User: How can a binder grip a patch that mixes small nonpolar side chains with charges of both signs? The target is a DUF1330 domain-containing protein from Litoribrevibacter.

Target sequence: MAYEIHVGVRVEDEAGYQAYREGMYPILQKYQGDFVFDLSVDKLLKSPLEEAVNRVFIIRFCDQAKKEAFFSDPEYLAVRQQYFEPSVGYSAMLRAYDVESGIEG

Starting minibinder: NDEGLSPKEKFEKAKKEEFIPFVKIMEARRNAIIRALNRYYKGKAKKNPKNAKLILKILRILKRIVRKIISKIVMRRYKKMLKEIQ

In silico complex, binder last:
């Protein structure tokens, strides 16, 4: 059963965020995770969030345990702290759920 | 307790036992500070619509500063841990 997380962020430093993506992606692959959607938001028409976001993405893992292991990986935490935290002004987990047919959309 | 562990095993144990819990504590502290800043400045902006844009700009700057400070603290701990393993 695949596990997906939907995340919205406000990127304030594009170069720093790019460095985050480059650093995190190999680690994400180690845990069999990948982006299934990665969207730049031009106009936010409706949102339950307290602040605006300009990037929305979905990451899929083969199960919740892999997602938890990825987010607890010390190398990932270092990359996140070095590049994500200084570059992103707001982030929110929109949803997290199991997906019955998570391979094909 | 490191008795009987290889250097690699000692490093992995320290990461799990020391660094990960430290990051969780620092993230919780960051979230608490940001939550307090949001409450104060969003409330102030609501009471003062004329200056709301400026007030919310100050809020964003302060939150970015908090994130940068927390990032530096966590990265200092990570680098120290790497040095101790040699």

Model: It has to replace the water it displaces with suitable contacts. Here the binder's two helices lie against the target's helical stretch from Pro74 to Pro86, and also reach target Arg10 on a strand and Glu51 on a loop. The structures and all effects on binding are computed, not measured. Each mutant is made from the best design so far, called the parent.

User: In which direction does Tyr78Asp, in the binder's second helix, push binding?

Model: Downward, by prediction. Binder Tyr78 rests against target Ala78, whereas the mutant cannot be placed reliably on the target. A short, charged side chain is probably a poor substitute for a ring covering a nonpolar spot.

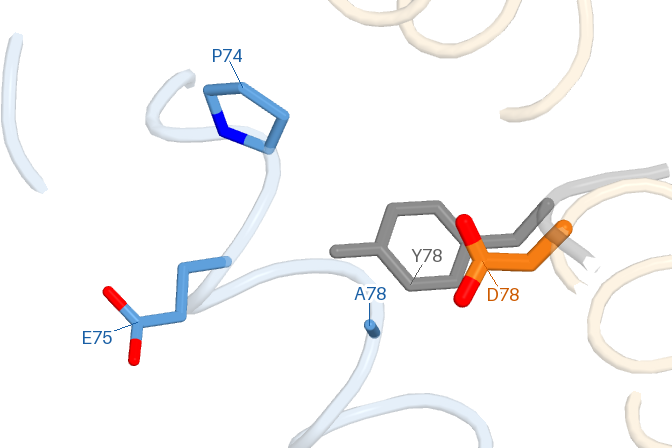
Tyr78Asp beside target Pro74, Glu75 and Ala78, with the old side chain gray, the new one orange and target residues blue. Each close-up shows one of several predicted models, with close polar atoms joined by dashes; some don't hold up in repeat predictions, and the text doesn't count them.

User: How does the Ser71Ala mutant stack up against the parent?

Model: Ahead in predicted binding, so it becomes the parent. In the second helix, Ser71 hydrogen-bonds to the backbone of target Gln81 and touches Pro86; alanine simply nestles against Gln81. Binder Lys16 and Tyr78 gain contact with target Pro74 as binder Lys15 loses it, suggesting that the smaller, nonpolar residue lets the helices settle differently.

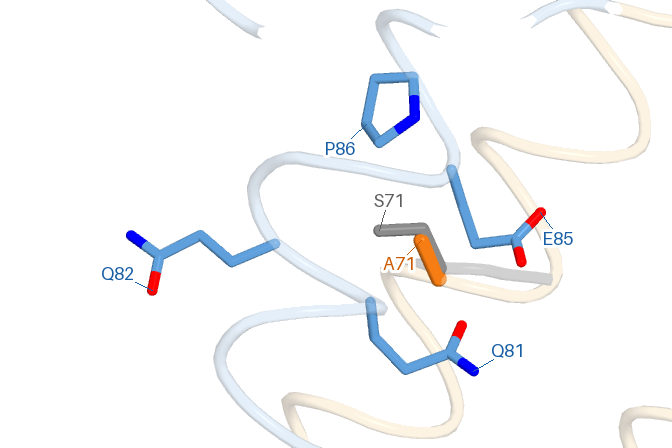
Ser71Ala with target Gln81, Gln82, Glu85 and Pro86.

User: Is Arg67Tyr harmful or helpful to the complex?

Model: Very harmful, as modelled. Arg67, in the second helix, forms a salt bridge with target Glu85, and with tyrosine no dependable binding arrangement emerges. Losing the positive charge is a likely cause, and the rigid ring may also fit badly.

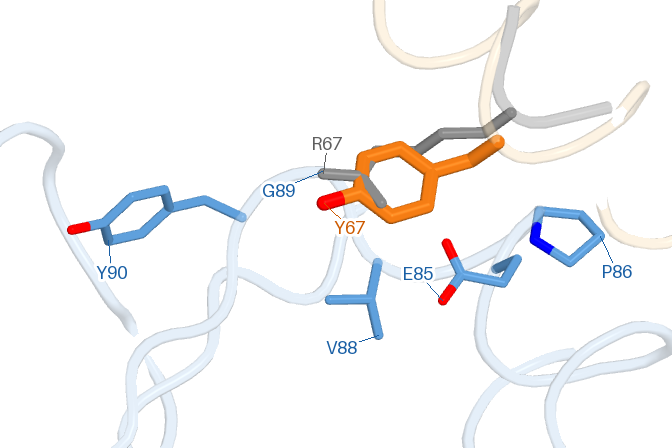
Arg67Tyr laid onto the parent's pose, near target Glu85, Pro86 and Val88.

User: Which way do Tyr41Phe and Met75Gln together push binding?

Model: Steeply downward, in the prediction. Binder position 41, in the first helix, has no lasting target contact with either ring. Met75, in the second, lies against target Ala78 and Gln81, while glutamine instead touches and hydrogen-bonds to Gln82. That bond may not repay the lost packing, though the two changes are not tested separately.

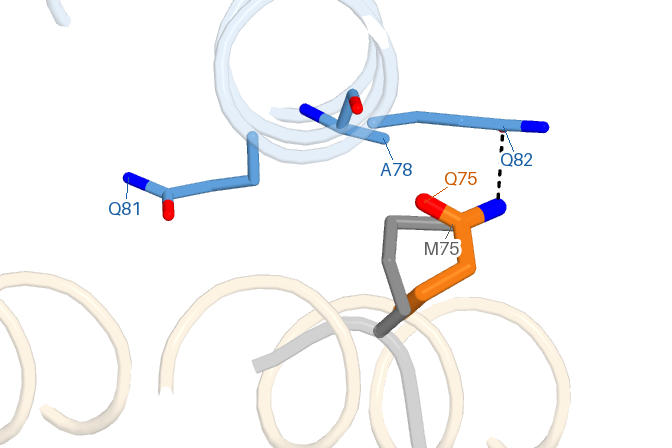
Met75Gln with target Ala78, Gln81 and Gln82.

User: How does Arg30His with Met75Phe compare with the parent?

Model: Far behind on computed binding. The parent pairs first-helix Arg30 with target Glu85 and fits Met75 against Ala78 and Gln81; the mutant has no convincing placement. Histidine is shorter than arginine and mostly neutral, and phenylalanine is bulkier and stiffer than methionine, so either could be responsible.

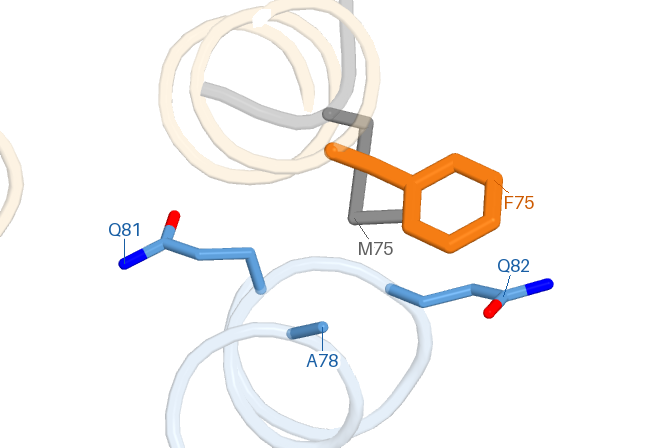
Met75Phe laid onto the parent's pose, with target Ala78, Gln81 and Gln82.

User: Does Lys63Glu help or harm the complex?

Model: It is predicted to harm it. Lys63, in the second helix, makes a salt bridge to target Glu51 while sitting near the positive Arg10. Glutamate removes that closeness of positive charges but puts a negative one beside Glu51, apparently a poor exchange.

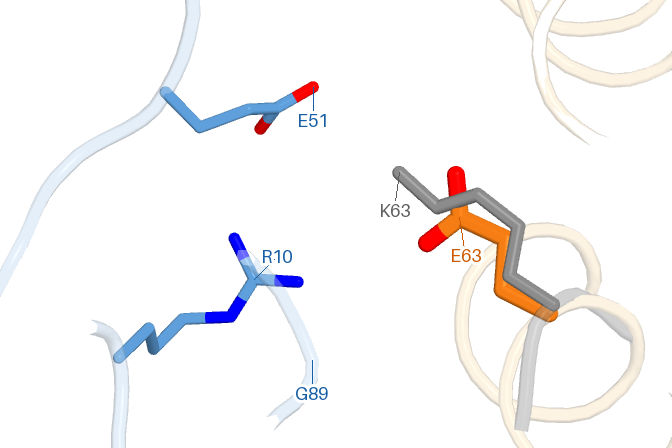
Lys63Glu with target Arg10, Glu51 and Gly89.

User: In which direction does Met75Arg move binding?

Model: Sharply downward, by prediction. Methionine's fit against target Ala78 and Gln81 gives way to a complex too uncertain to interpret. This change comes alone, so position 75 itself matters. Arginine is also long and flexible, but its charged tip is presumably costly to bury here.

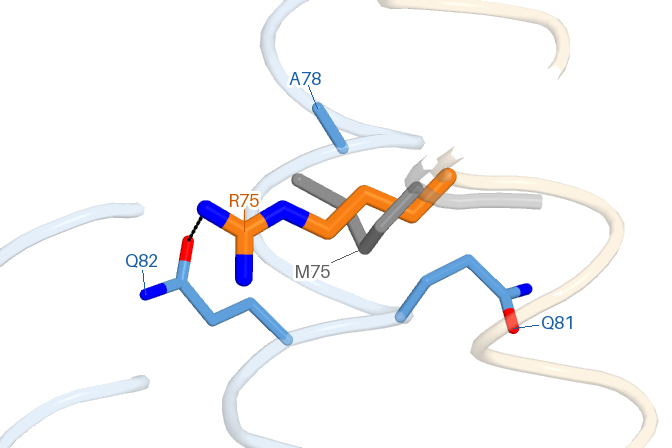
Met75Arg with target Ala78, Gln81 and Gln82.

User: How does Lys63Met stack up against the parent?

Model: Behind it in modelled binding. The salt bridge to target Glu51 disappears, and methionine finds no stable partner. Since a neutral residue also falls short, the attraction to Glu51 seems worth more than relief from target Arg10.

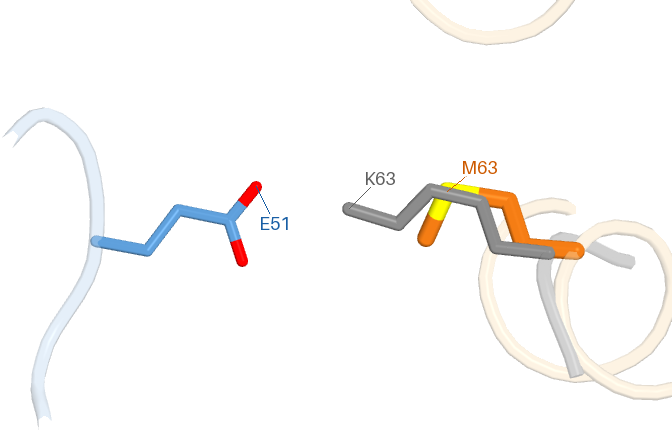
Lys63Met with target Glu51.

User: Is the combination of Lys16Leu, Phe19Asn and Arg30Lys harmful or helpful?

Model: Strongly harmful, as computed. In the parent's first helix, Lys16 touches target Pro74, Phe19 covers Pro74 and Leu77, and Arg30 pairs with Glu85. The mutant gives no trustworthy docking. Asparagine offers little nonpolar surface, and lysine keeps arginine's charge without its forked tip, but the blame cannot be divided among the three changes.

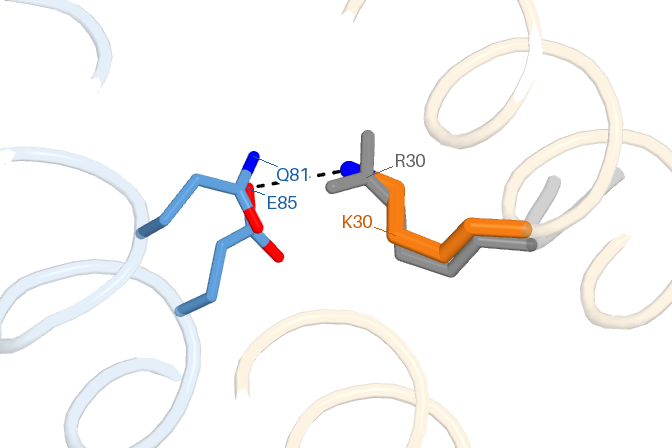
Arg30Lys with target Gln81 and Glu85.

User: Where do Val74Ile and Met81Tyr take binding?

Model: Upward, in the prediction, and both second-helix changes carry forward. Isoleucine keeps valine's contact with target Gln81. Binder Met81 has no consistent partner, but tyrosine there reaches target Pro74. Binder Arg64 also gains a hydrogen bond to the backbone of target Pro86. Fuller packing is a plausible explanation, with credit belonging to the pair.

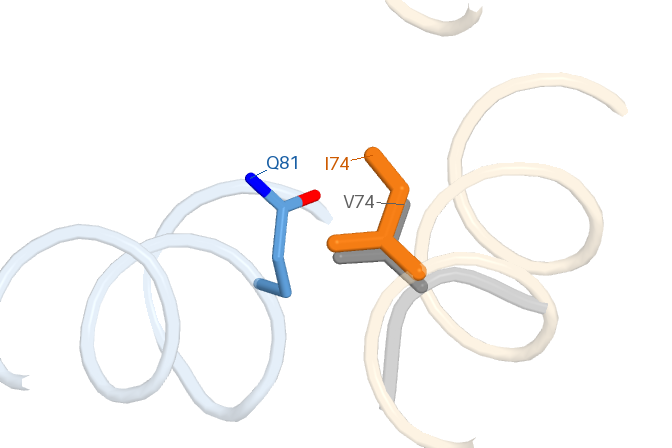
Val74Ile with target Gln81.

User: How does the mutant with Ala14Lys, Ile20Val and Pro21Ala measure up?

Model: Ahead of the parent in predicted binding, so all three first-helix changes are kept. Positions 14 and 21 make no sustained target contact before or after, and Val20 touches target Ser72 as the parent's Ile20 does. The hydrogen bond from binder Arg64 is lost, so contacts do not explain the gain. Removing a proline might steady the helix, but that is conjecture.

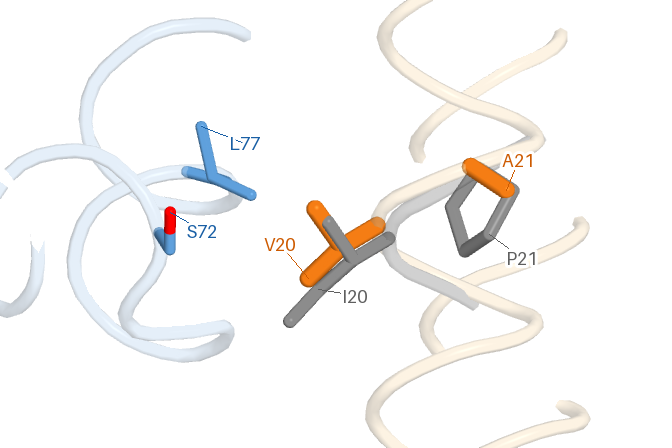
Ile20Val and Pro21Ala with target Ser72 and Leu77.

User: Do Lys16Phe, Arg60Phe and Ala71Val together help or harm the complex?

Model: They are predicted to harm it greatly. Binder positions 16 and 71 still touch target Pro74 and Gln81, respectively. Second-helix position 60 trades a like-charge approach to target Arg10 for contact with Glu12. Binder Lys68 leaves target Pro86, while binder Glu27 hydrogen-bonds to Gln81 but nears the negative Glu85. Added bulk may shift the helices, though no single change can be blamed.

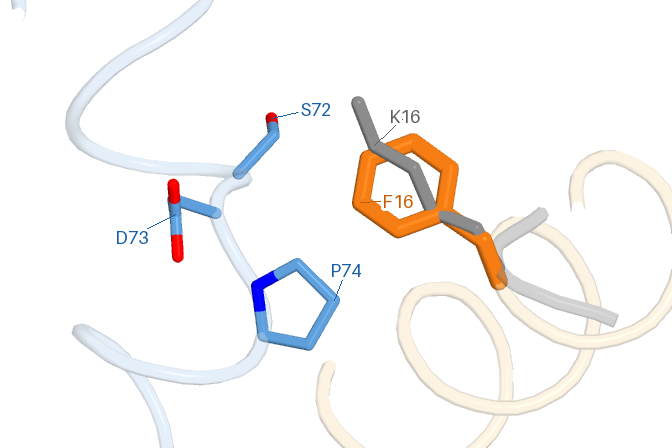
Lys16Phe with target Ser72, Asp73 and Pro74.

User: In which direction does Arg67Val push binding?

Model: Downward, as modelled. Valine touches target Glu85 but cannot form arginine's salt bridge, and binder Lys68 loses target Pro86. Binder Glu27 gains a hydrogen bond to Gln81 and binder Arg60 no longer sits close to Arg10, apparently without compensating. As with tyrosine, the missing charge is the likely problem.

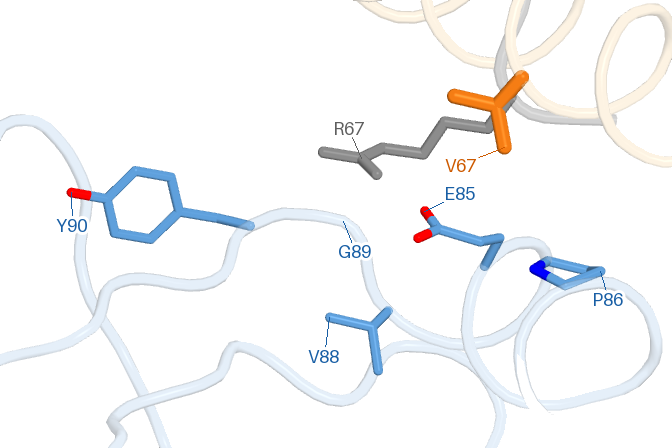
Arg67Val with target Glu85, Pro86 and Val88.

User: How does Arg30His with Lys42Phe stack up?

Model: Behind the parent on computed binding. Histidine only grazes target Glu85, where arginine makes a salt bridge. Lys42, in the first helix, just brushes target Glu51 in this parent, and phenylalanine there holds on to nothing. Binder Lys68 again loses Pro86. The missing bridge is a reasonable suspect, though both changes may contribute.

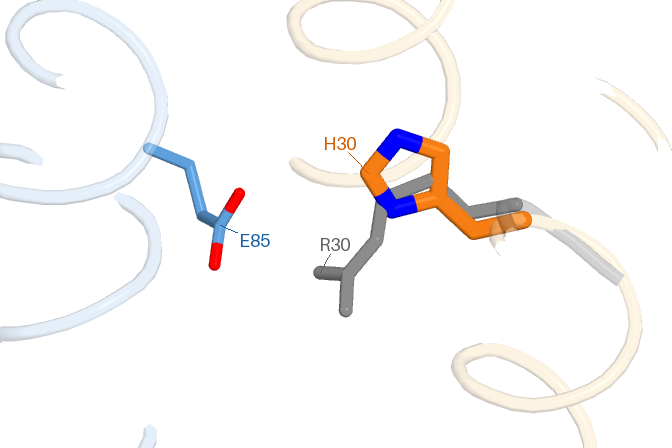
Arg30His with target Glu85.

User: Is Tyr78Ala harmful or helpful?

Model: Very harmful, by prediction. The parent's Tyr78 spreads across target Pro74, Glu75 and Ala78, and alanine keeps none of those contacts. No charge is introduced this time, which suggests that the large side chain itself is valuable.

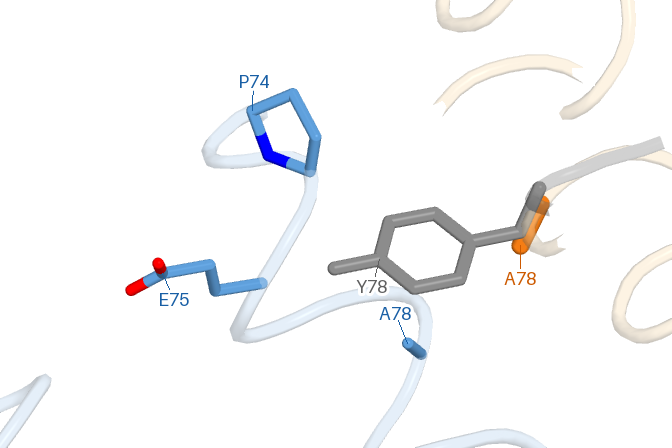
Tyr78Ala with target Pro74, Glu75 and Ala78.

User: Which way does Arg30Thr push binding?

Model: Downward, in the prediction. The salt bridge to target Glu85 vanishes, and the short, neutral threonine makes no regular contact in its place. This change isolates position 30 and supports the inference that it needs reach and positive charge.

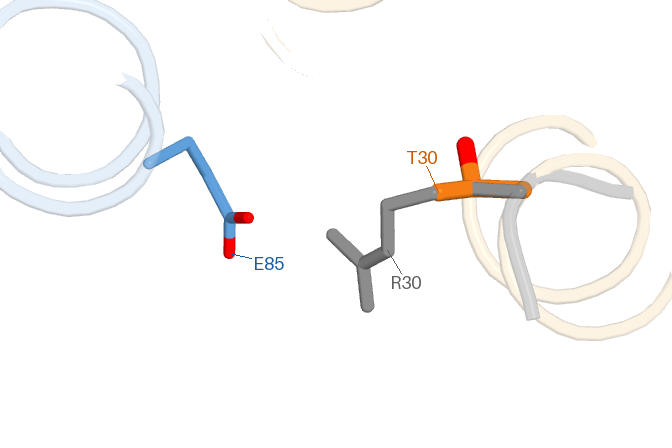
Arg30Thr with target Glu85.

User: Which design comes out best, and what does this target want from a binder?

Model: The best carries Ala14Lys, Ile20Val, Pro21Ala, Ser71Ala, Val74Ile and Met81Tyr. Its predicted binding is far better than the starting design's, and its interface is modelled with confidence.

Final sequence: NDEGLSPKEKFEKKKKEEFVAFVKIMEARRNAIIRALNRYYKGKAKKNPKNAKLILKILRILKRIVRKIIAKIIMRRYKKYLKEIQ

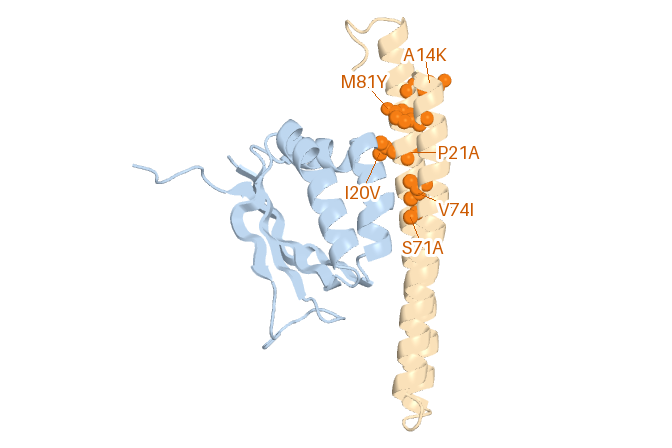
The whole final complex, with the target pale blue, the binder pale orange and side chains that differ from the start as orange spheres.

The predictions favor long, positive side chains facing the target's acids: binder Arg30 and Arg67 at Glu85, and Lys63 at Glu51, even with target Arg10 nearby.

They also favor broad, largely nonpolar cover over the target's helix. Binder Phe19 and Val23 meet Leu77, while Phe19, Tyr78 and Tyr81 gather around Pro74. Flexible Met75 spans target Ala78 and Gln81, and small Ala71 and branched Ile74 also rest against Gln81. Single changes support Ala71, Met75 and Tyr78; the case for the rest of this cover comes from contacts or combined changes.

The things to avoid are neutralizing or reversing the salt-bridging charges, shrinking Tyr78, and putting a polar or charged group at position 75. Extra bulk at 71 or 75 deserves caution, though it appears only in combinations. In these predictions, a new hydrogen bond does not make up for lost packing or a lost salt bridge.